# Reshaping an Antibody Against an OmpH Family Protein

The target is an OmpH family outer membrane protein from Gemmatimonadota.

Target sequence, possibly a single domain: MRRKLMLLAGLALAANGGVVAQEGPPRPPPAQQQAQQMQRMQEMNQQMERLAMRMQETNRWMEQNRSQQQFREIGRQMEQACDRVREMQRQMEQIQKSPDMLKDQNQEREQKRLQEFDKLQERLRTMTREMEQANESLRVLIGQP

Starting antibody Fv, with VH and VL each numbered sequentially: VH: QVQLQESGAEVMKPGASVKISCKATGYTFKDFFMEWMKQRPGGGLEYIGEIFPDNGFTYYNEKFKGKATFTADTSSNTAYMQLSSLTSEDSAVYYCARDLGYFDYWGQGTTLTVSS VL: DIELTQSPATLSVTPGDSVSLSCRASQSINYKLHWYQQKSHEPPRLLIKYTIELNSGIPSRFSGSGSGTDFTLSINSVETEDFGMYFCGQKRFGSATFGGGTKLEIK

Backbone model:
């Protein structure tokens, strides 16, 4: 059994004197908060676009070099999966641009929906990073320089 | 803010070669495929092929192999297409475009006229 | 290669009319069909990507529909600036192809 004894990463406890609000960063104004959210969305879009280009290069390379059919199929399916994640990201952008889509009469439910939307965005980012690494492994397997 | 600026119109004799440039601004040139298309008068668009500027990888539509040659210079953010052994069939407008699975930004077009 | 067949070749309409342009693929391209507008002496402009998604800055009177092999570009209440050529295009695994175009002209 390869159970790591769970290394509980001990939080580095910074001993902060005084009021916690003075030690924590101030909340940005609403307009600045919107700008930061838009920037994160744009960065995700750029990451997805670059991934799509790398996948396209890998698939083109396999076509020209007549890679084995199984590798070409994996590359084709990976490109298709990337397109699906790009589509999900585009839908997330539409939701973020629609002020009513996440509203709820109950404040607690509305906060939960906003939190889950942010979690979904982060999970798509994680999927993108995993897909980048998968494409790199495929490049090694096929001998692409 | 993305802009693709192509070189000017060309008038050439049959048998000559021509090199069309496409200078990119407003994005990271090396990270995206640059596409090339041909459009004859009154006609539709034909895909010629593409270059990945980061490493110079090229892909050509079979119809244009031996006719078109792509290069890219990442120091000047400029892609090039050379057309060789020109004939009247090469008279067309040539476009560069940025690829994202679809072509979101296009150059203004380079008109090539091949006549005796 | 995937052949895209556009119809009709020409549509003559009066401003205010609503129109539909057809694009048919020779084999399934799922949802990866894009629409471009080209006015005289201009490069193509991306209107719609992935069948239904309006590109930034495109008026909402444009819409797209379809899937697989059959796709439609719709213009609700044509305006004078909409006259010109319309192309469908696709780029599946490495190969890009375009339809022959539909000319939208004033009646």
């Amino acid at each position: 059994m390869r159970r790591k004894l769970m290394l509980l990463a001990g939080l580095a406890l910074a001993a902060n004197g005084g009021v916690v609000a003075q030690e924590g960063p101030p909340r940005p104004p609403p307009a600045q908060q919107q700008a930061q959210q838009m920037q994160r969305m744009q960065e995700m879009n750029q990451q997805m676009e670059r991934l799509a280009m790398r996948m396209q290069e890998t698939n083109r390379w396999m076509e020209q070099n007549r890679s084995q059919q199984q590798f070409r199929e994996i590359g084709r399916q990976m490109e298709q999966a990337c397109d699906r994640v790009r589509e999900m990201q585009r839908q997330m952008e539409q939701i973020q641009k629609s002020p009513d889509m996440l509203k709820d009469q109950n404040q607690e439910r509305e906060q939960k929906r906003l939190q889950e939307f942010d979690k979904l965005q982060e999970r798509l980012r994680t999927m993108t990073r995993e897909m980048e690494q998968a494409n790199e492994s495929l490049r090694v397997l096929i001998g692409q320089p | 803010q993305v802009q693709l600026q192509e070189s000017g119109a060309e008038v050439m004799k049959p048998g000559a070669s021509v090199k069309i440039s496409c200078k990119a601004t407003g994005y990271t040139f090396k990270d995206f495929f640059m596409e090339w298309m041909k459009q004859r008068p009154g006609g539709g668009l034909e895909y010629i092929g593409e270059i990945f500027p980061d490493n110079g990888f090229t892909y050509y539509n079979e119809k244009f192999k031996g006719k078109a040659t792509f290069t890219a210079d990442t120091s000047s953010n400029t892609a090039y297409m050379q057309l060789s052994s020109l004939t009247s069939e090469d008279s067309a407008v040539y476009y560069c475009a940025r690829d994202l699975g679809y072509f979101d930004y296009w150059g203004q077009g380079t008109t090539l006229t091949v006549s005796s | 290669d995937i052949e895209l067949t556009q119809s009709p070749a020409t549509l003559s309409v009066t401003p205010g009319d609503s129109v539909s342009l057809s694009c048919r693929a020779s084999q399934s391209i799922n949802y990866k069909l894009h629409w471009y507008q080209q006015k005289s002496h201009e490069p193509p402009r991306l209107l719609i990507k992935y069948t239904i998604e309006l590109n930034s800055g495109i008026p909402s009177r444009f819409s797209g529909s379809g899937s697989g092999t059959d796709f439609t570009l719709s213009i609700n209440s044509v305006e004078t600036e909409d006259f010109g050529m319309y192309f469908c295009g696709q780029k599946r695994f490495g190969s890009a192809t375009f339809g022959g175009g539909t000319k939208l002209e004033i009646k």

All structures here come from a model, and all binding effects are predicted from them rather than measured.

## Round 1

What happens to binding if we go with VH N55S + VL Y50D? It is predicted to improve, and this variant becomes the parent, the design we build on.

VH Ser55 keeps the hydrogen bond that asparagine makes to target Glu57. VL Tyr50 hydrogen-bonds to target Arg86 and rests against Arg90, while Asp50 has no lasting contact. A negative charge near two arginines may help, but the contacts do not show which replacement is responsible.

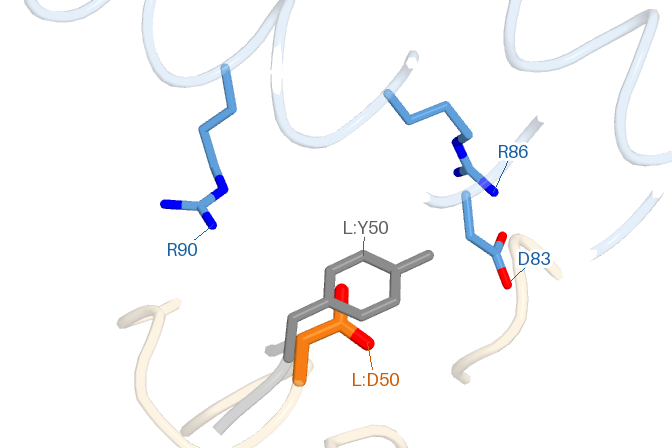
VL Y50D near target Asp83, Arg86 and Arg90, with the old side chain gray, the new one orange and target residues blue. Here and below, any dashes link polar atoms that lie close in one sampled model; the text counts only contacts that most of the models share.

## Round 2

How does VH E50V + VH D99E bind compared with the parent? Far more weakly, in the prediction, so the parent stays.

In the parent, VH Glu50 and Asp99 both hydrogen-bond to target Gln56, and Glu50 forms a salt bridge with target Arg60. The variant cannot be placed reliably. Valine offers neither interaction and the longer glutamate may overshoot, so either could contribute.

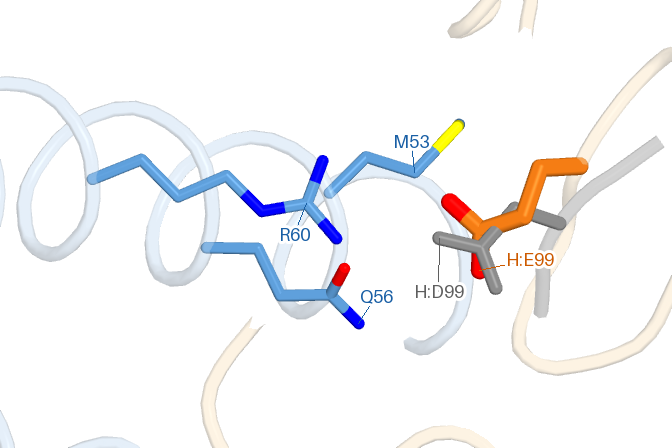
VH D99E with target Met53, Gln56 and Arg60.

## Round 3

How does VH F57L + VL Y31N + VL E53D + VL A96L compare in affinity? It closely matches the parent in the model and is not kept.

VH Leu57 touches target Arg60 and Trp61 but lacks phenylalanine's reach to Glu57 and Gln64. VL Asn31 gains a hydrogen bond to target Glu87, VL Asp53 preserves the salt bridge to target Arg90, and VL position 96 remains unengaged. Small gains and losses may cancel.

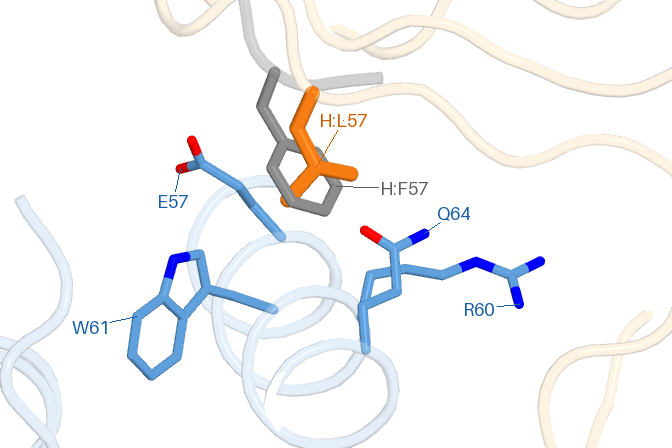
VH F57L with target Glu57, Arg60, Trp61 and Gln64.

## Round 4

Does VH F33Y + VH F57G + VH L100P + VL R92I affect binding? It seems to: predicted binding weakens sharply, and we keep the parent.

No dependable arrangement emerges. In the parent, VH Phe33 covers target Met53, Gln56 and Glu57, and VH Leu100 meets target Glu49, while VL Arg92 has no regular partner. Glycine removes the VH Phe57 ring and proline may distort CDR-H3, but we cannot separate the effects.

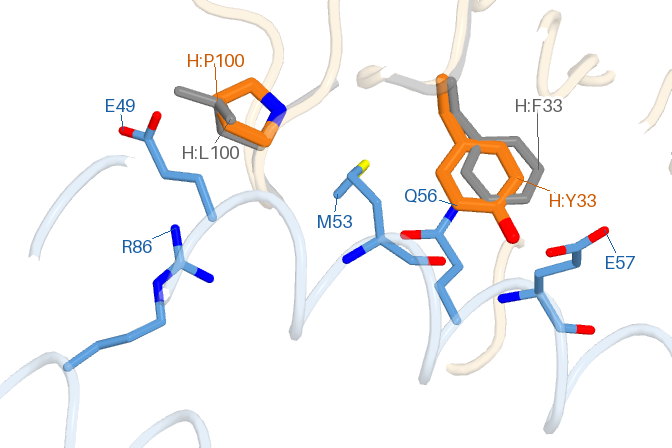
VH F33Y + VH L100P, laid onto the parent's pose, with target Glu49, Met53, Gln56, Glu57 and Arg86.

## Round 5

Is binding lower or higher after VH E50N? Lower, by prediction, so glutamate stays.

Asparagine only grazes target Gln56 and Arg60, giving up the hydrogen bond and the salt bridge. VH Tyr59 also loses hold of target Glu63 and Gln64. This lone replacement suggests that the position needs glutamate's charge, its reach, or both.

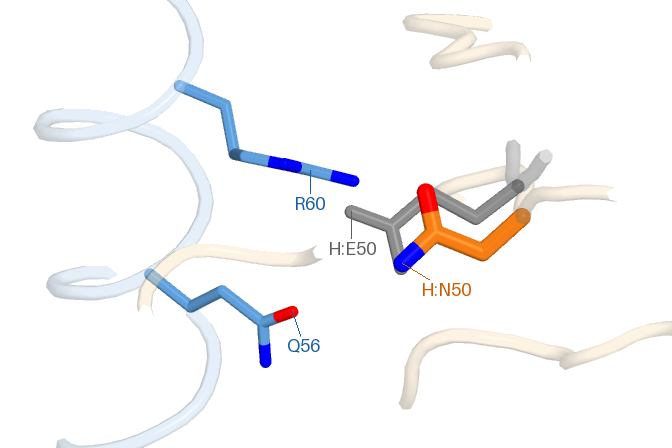
VH E50N with target Gln56 and Arg60.

## Round 6

True or false: VL E53W strengthens binding? True, modelled binding improves, and we have a new parent.

VL Glu53 engages only target Arg90, through packing and a salt bridge. Tryptophan surrenders the charge pair but spreads over target Glu87, Arg90, Gln91 and Gln94, and hydrogen-bonds to Glu87. VL Asp50 now touches that arginine too. A broad ring lying along the helix appears to be worth more than the salt bridge.

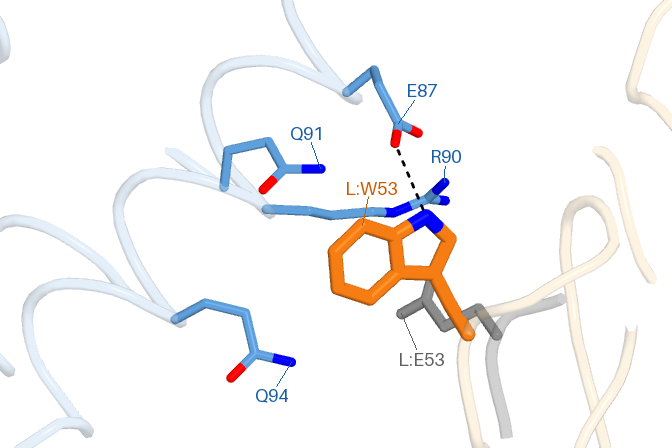
VL E53W with target Glu87, Arg90, Gln91 and Gln94.

## Round 7

What happens with VH T28W + VH F33L + VH S55N + VH L100Q? Predicted binding gets much weaker, and none is retained.

The variant has no trustworthy placement, so its contacts are unknown. At risk are the hydrogen bond from VH Thr28 to target Arg50 and the nonpolar packing of VH Phe33 and Leu100. VH Asn55 simply restores the starting residue.

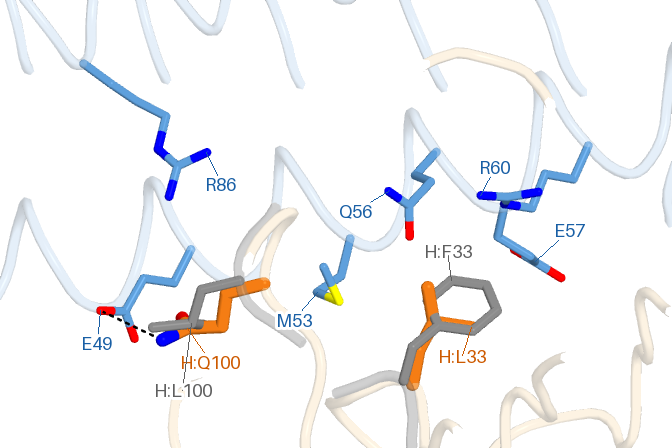
VH F33L + VH L100Q with target Glu49, Met53, Gln56, Glu57, Arg60 and Arg86.

## Round 8

How does VH L100V + VL Y31N + VL R92M + VL F93K bind relative to the parent? More tightly, the model predicts, and all four carry forward.

Like leucine, VH Val100 touches target Glu49 and makes a backbone hydrogen bond to Arg86. VL Asn31 stays marginal, VL Met92 loses a glancing contact with target Arg60, and VL Lys93 gives up packing against target Asn59 and Arg76.

Elsewhere, VH Tyr102 gains a hydrogen bond to target Arg86 and VH Asp99 meets target Met53, though other contacts disappear. Removing a positive charge near target Arg60 might help, but no single replacement can claim the gain.

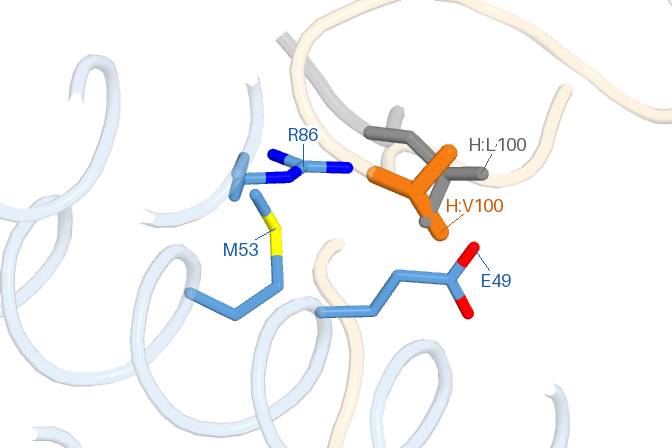
VH L100V with target Glu49, Met53 and Arg86.

## Round 9

Where does VH F32L + VH Y59W stand in affinity? About level with the parent, as computed, so we leave it aside.

VH Leu32 keeps target Glu49 and Met53 but loses Arg50. VH Trp59 retains tyrosine's contact with target Arg60, adding Gln64 and a hydrogen bond to Glu63. One change may offset the other.

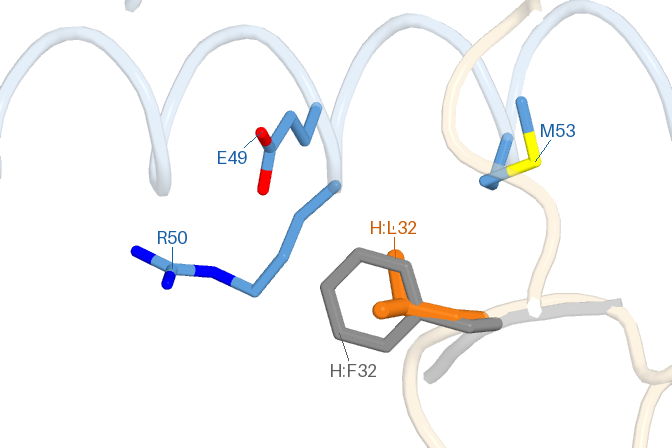
VH F32L with target Glu49, Arg50 and Met53.

## Round 10

Does VH F57Y make a difference? Apparently so: predicted binding weakens, and phenylalanine stays.

Tyrosine gains a hydrogen bond to target Gln64 but loses packing against Glu57 and Trp61. VH Glu50 and Asp99 also lose their hydrogen bonds to target Gln56. Accommodating one hydroxyl may shift the neighbouring interface, costing more than the new bond returns.

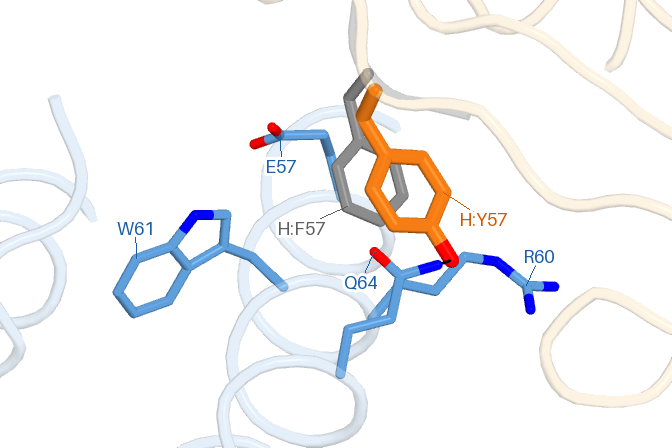
VH F57Y with target Glu57, Arg60, Trp61 and Gln64.

## Round 11

Is binding lower or higher after VH F33Q + VL K32H? Much lower in the model, and the parent stands.

VH Gln33 still touches target Met53 and hydrogen-bonds to Gln56, but lacks the ring's packing on Gln56 and Glu57. VL His32 trades a salt bridge with target Asp83 for a hydrogen bond and packing. Lost aromatic surface and lost charge are both plausible causes.

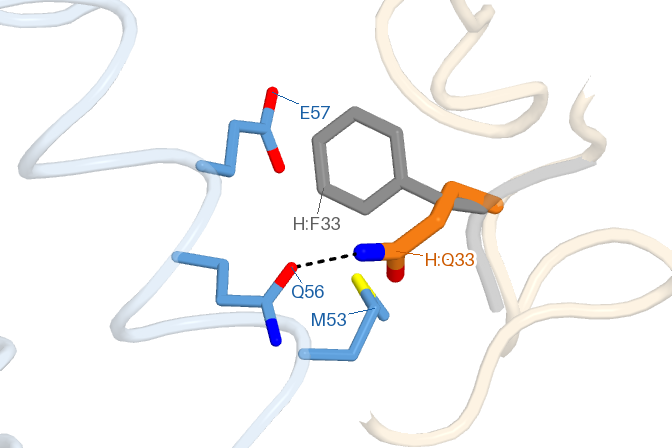
VH F33Q with target Met53, Gln56 and Glu57.

## Round 12

True or false: VH D31G + VH F33V + VH S55N + VH F57N strengthens binding? False; it is predicted to be far weaker, and we discard the variant.

The model finds no convincing complex. Glycine removes the side chain that pairs VH Asp31 with target Arg54, and two rings that lie against the target helix vanish. Together, these losses probably leave too little support.

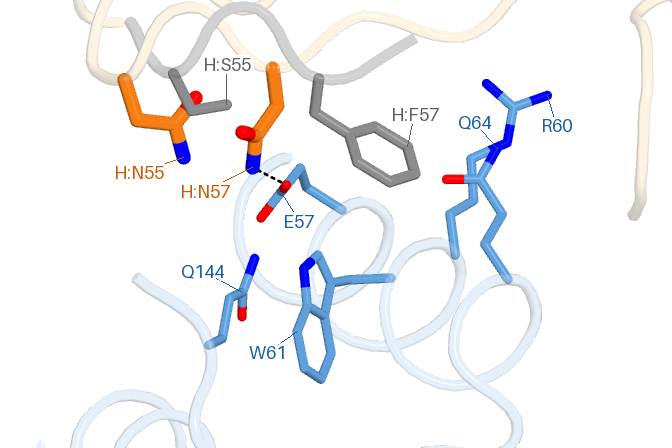
VH F57N + VH S55N with target Glu57, Arg60, Trp61 and Gln64.

## Round 13

What happens if we try VH F57N + VL W53D? Expected binding gets much weaker, so the parent remains.

VH Asn57 merely brushes the four target residues that phenylalanine covers. VL Asp53 forms a salt bridge with target Arg90 but abandons Glu87, Gln91 and Gln94. Two broad contacts shrink at once, and a charge pair apparently cannot compensate.

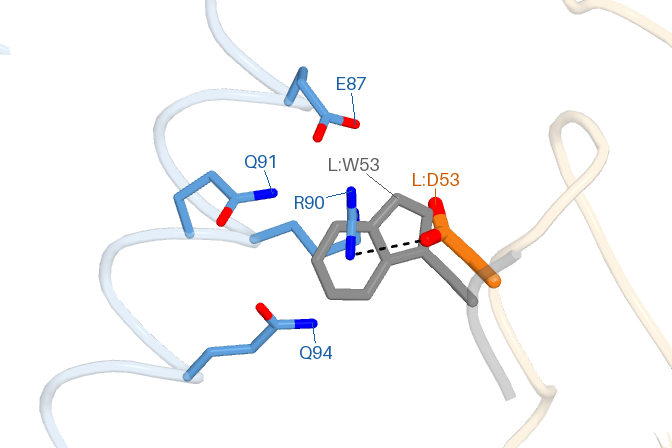
VL W53D with target Glu87, Arg90, Gln91 and Gln94.

## Round 14

How does VH F57L + VL M92R bind next to the parent? Essentially the same, by prediction, and it is not adopted.

VH Leu57 holds target Glu57, Arg60 and Trp61, losing only Gln64, so nonpolar character may matter more than aromaticity. Neither residue at VL position 92 makes a stable contact, which casts doubt on the charge explanation in round 8.

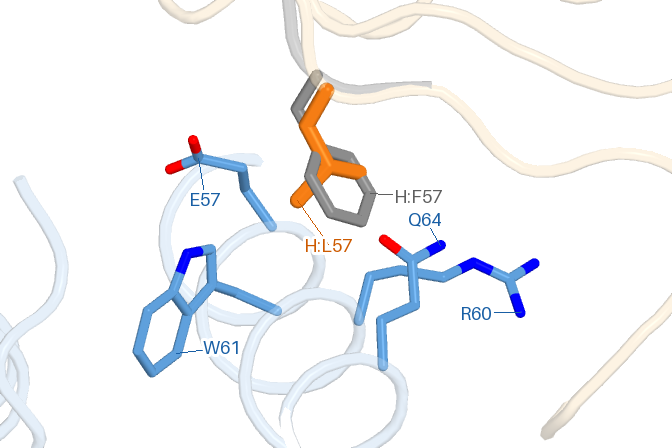
VH F57L with target Glu57, Arg60, Trp61 and Gln64.

## Round 15

How does VH F57N + VH Y59E compare in affinity? It is predicted to fall short of the parent, which we keep.

VH Glu59 adds a salt bridge to target Arg60, and both new residues hydrogen-bond to target Gln64. Yet phenylalanine's packing is gone, as are both hydrogen bonds to target Gln56. As in round 10, new polar contacts seem a poor trade for these.

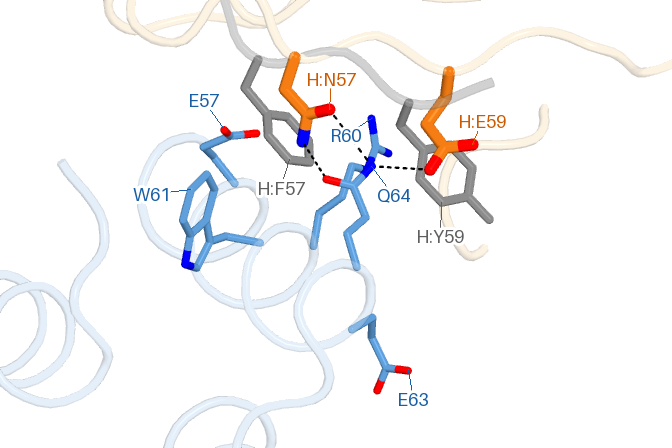
VH F57N + VH Y59E with target Glu57, Arg60, Trp61, Glu63 and Gln64.

## Round 16

Does VH F32I + VH E50D + VH F52S + VH D99S alter binding? It seems to: computed binding drops steeply, and the parent stays.

VH Ile32 retains only target Glu49, and VH Ser52 only target Glu57, so both leave target Met53. VH Asp50 keeps the salt bridge to target Arg60, but neither it nor VH Ser99 bonds to target Gln56. The smaller side chains probably fail to span the gap, though their individual costs are unknown.

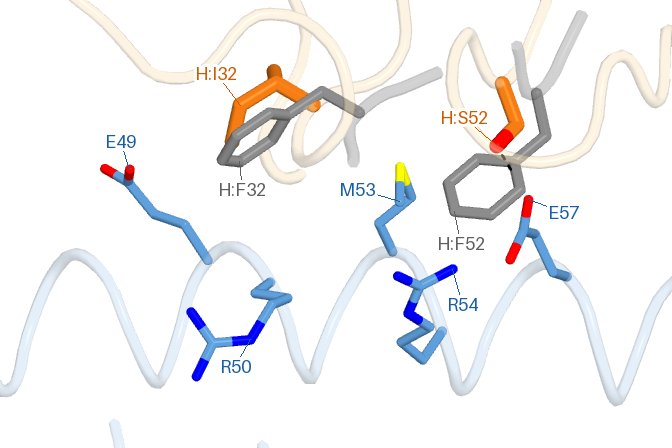
VH F52S + VH F32I with target Glu49, Arg50, Met53, Arg54 and Glu57.

## The resulting design

The best design comes from round 8 and is predicted to bind far better than the start. It carries VH N55S + L100V and VL Y31N + Y50D + E53W + R92M + F93K.

Final sequence: VH: QVQLQESGAEVMKPGASVKISCKATGYTFKDFFMEWMKQRPGGGLEYIGEIFPDSGFTYYNEKFKGKATFTADTSSNTAYMQLSSLTSEDSAVYYCARDVGYFDYWGQGTTLTVSS VL: DIELTQSPATLSVTPGDSVSLSCRASQSINNKLHWYQQKSHEPPRLLIKDTIWLNSGIPSRFSGSGSGTDFTLSINSVETEDFGMYFCGQKMKGSATFGGGTKLEIK

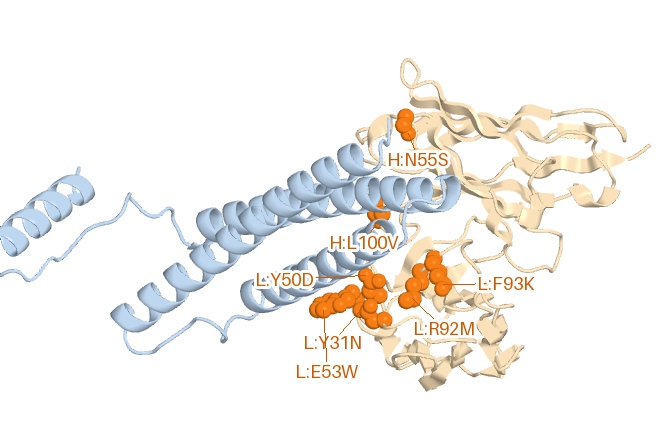
The whole final complex, with the target pale blue, the binder pale orange and side chains that differ from the start as orange spheres.

## What does this target want?

The predictions favor broad side chains lying against its helices. VH Phe32, Phe33 and Phe52 surround target Met53, and every variant replacing Phe33 fares much worse, although always alongside other changes. VH position 57 appears to want a nonpolar residue, phenylalanine or leucine, against target Arg60 and Trp61. VL position 53 favors tryptophan across target Glu87 to Gln94.

They also favor keeping well-placed polar partners: VH Glu50 for target Gln56 and Arg60 and, less certainly, VH Asp99 for target Gln56, VL Lys32 for target Asp83 and VL Asp50 for target Arg90.

The predictions argue against shortening and neutralizing VH Glu50, putting polar groups at VH position 57, and giving up broad packing for an extra hydrogen bond or salt bridge.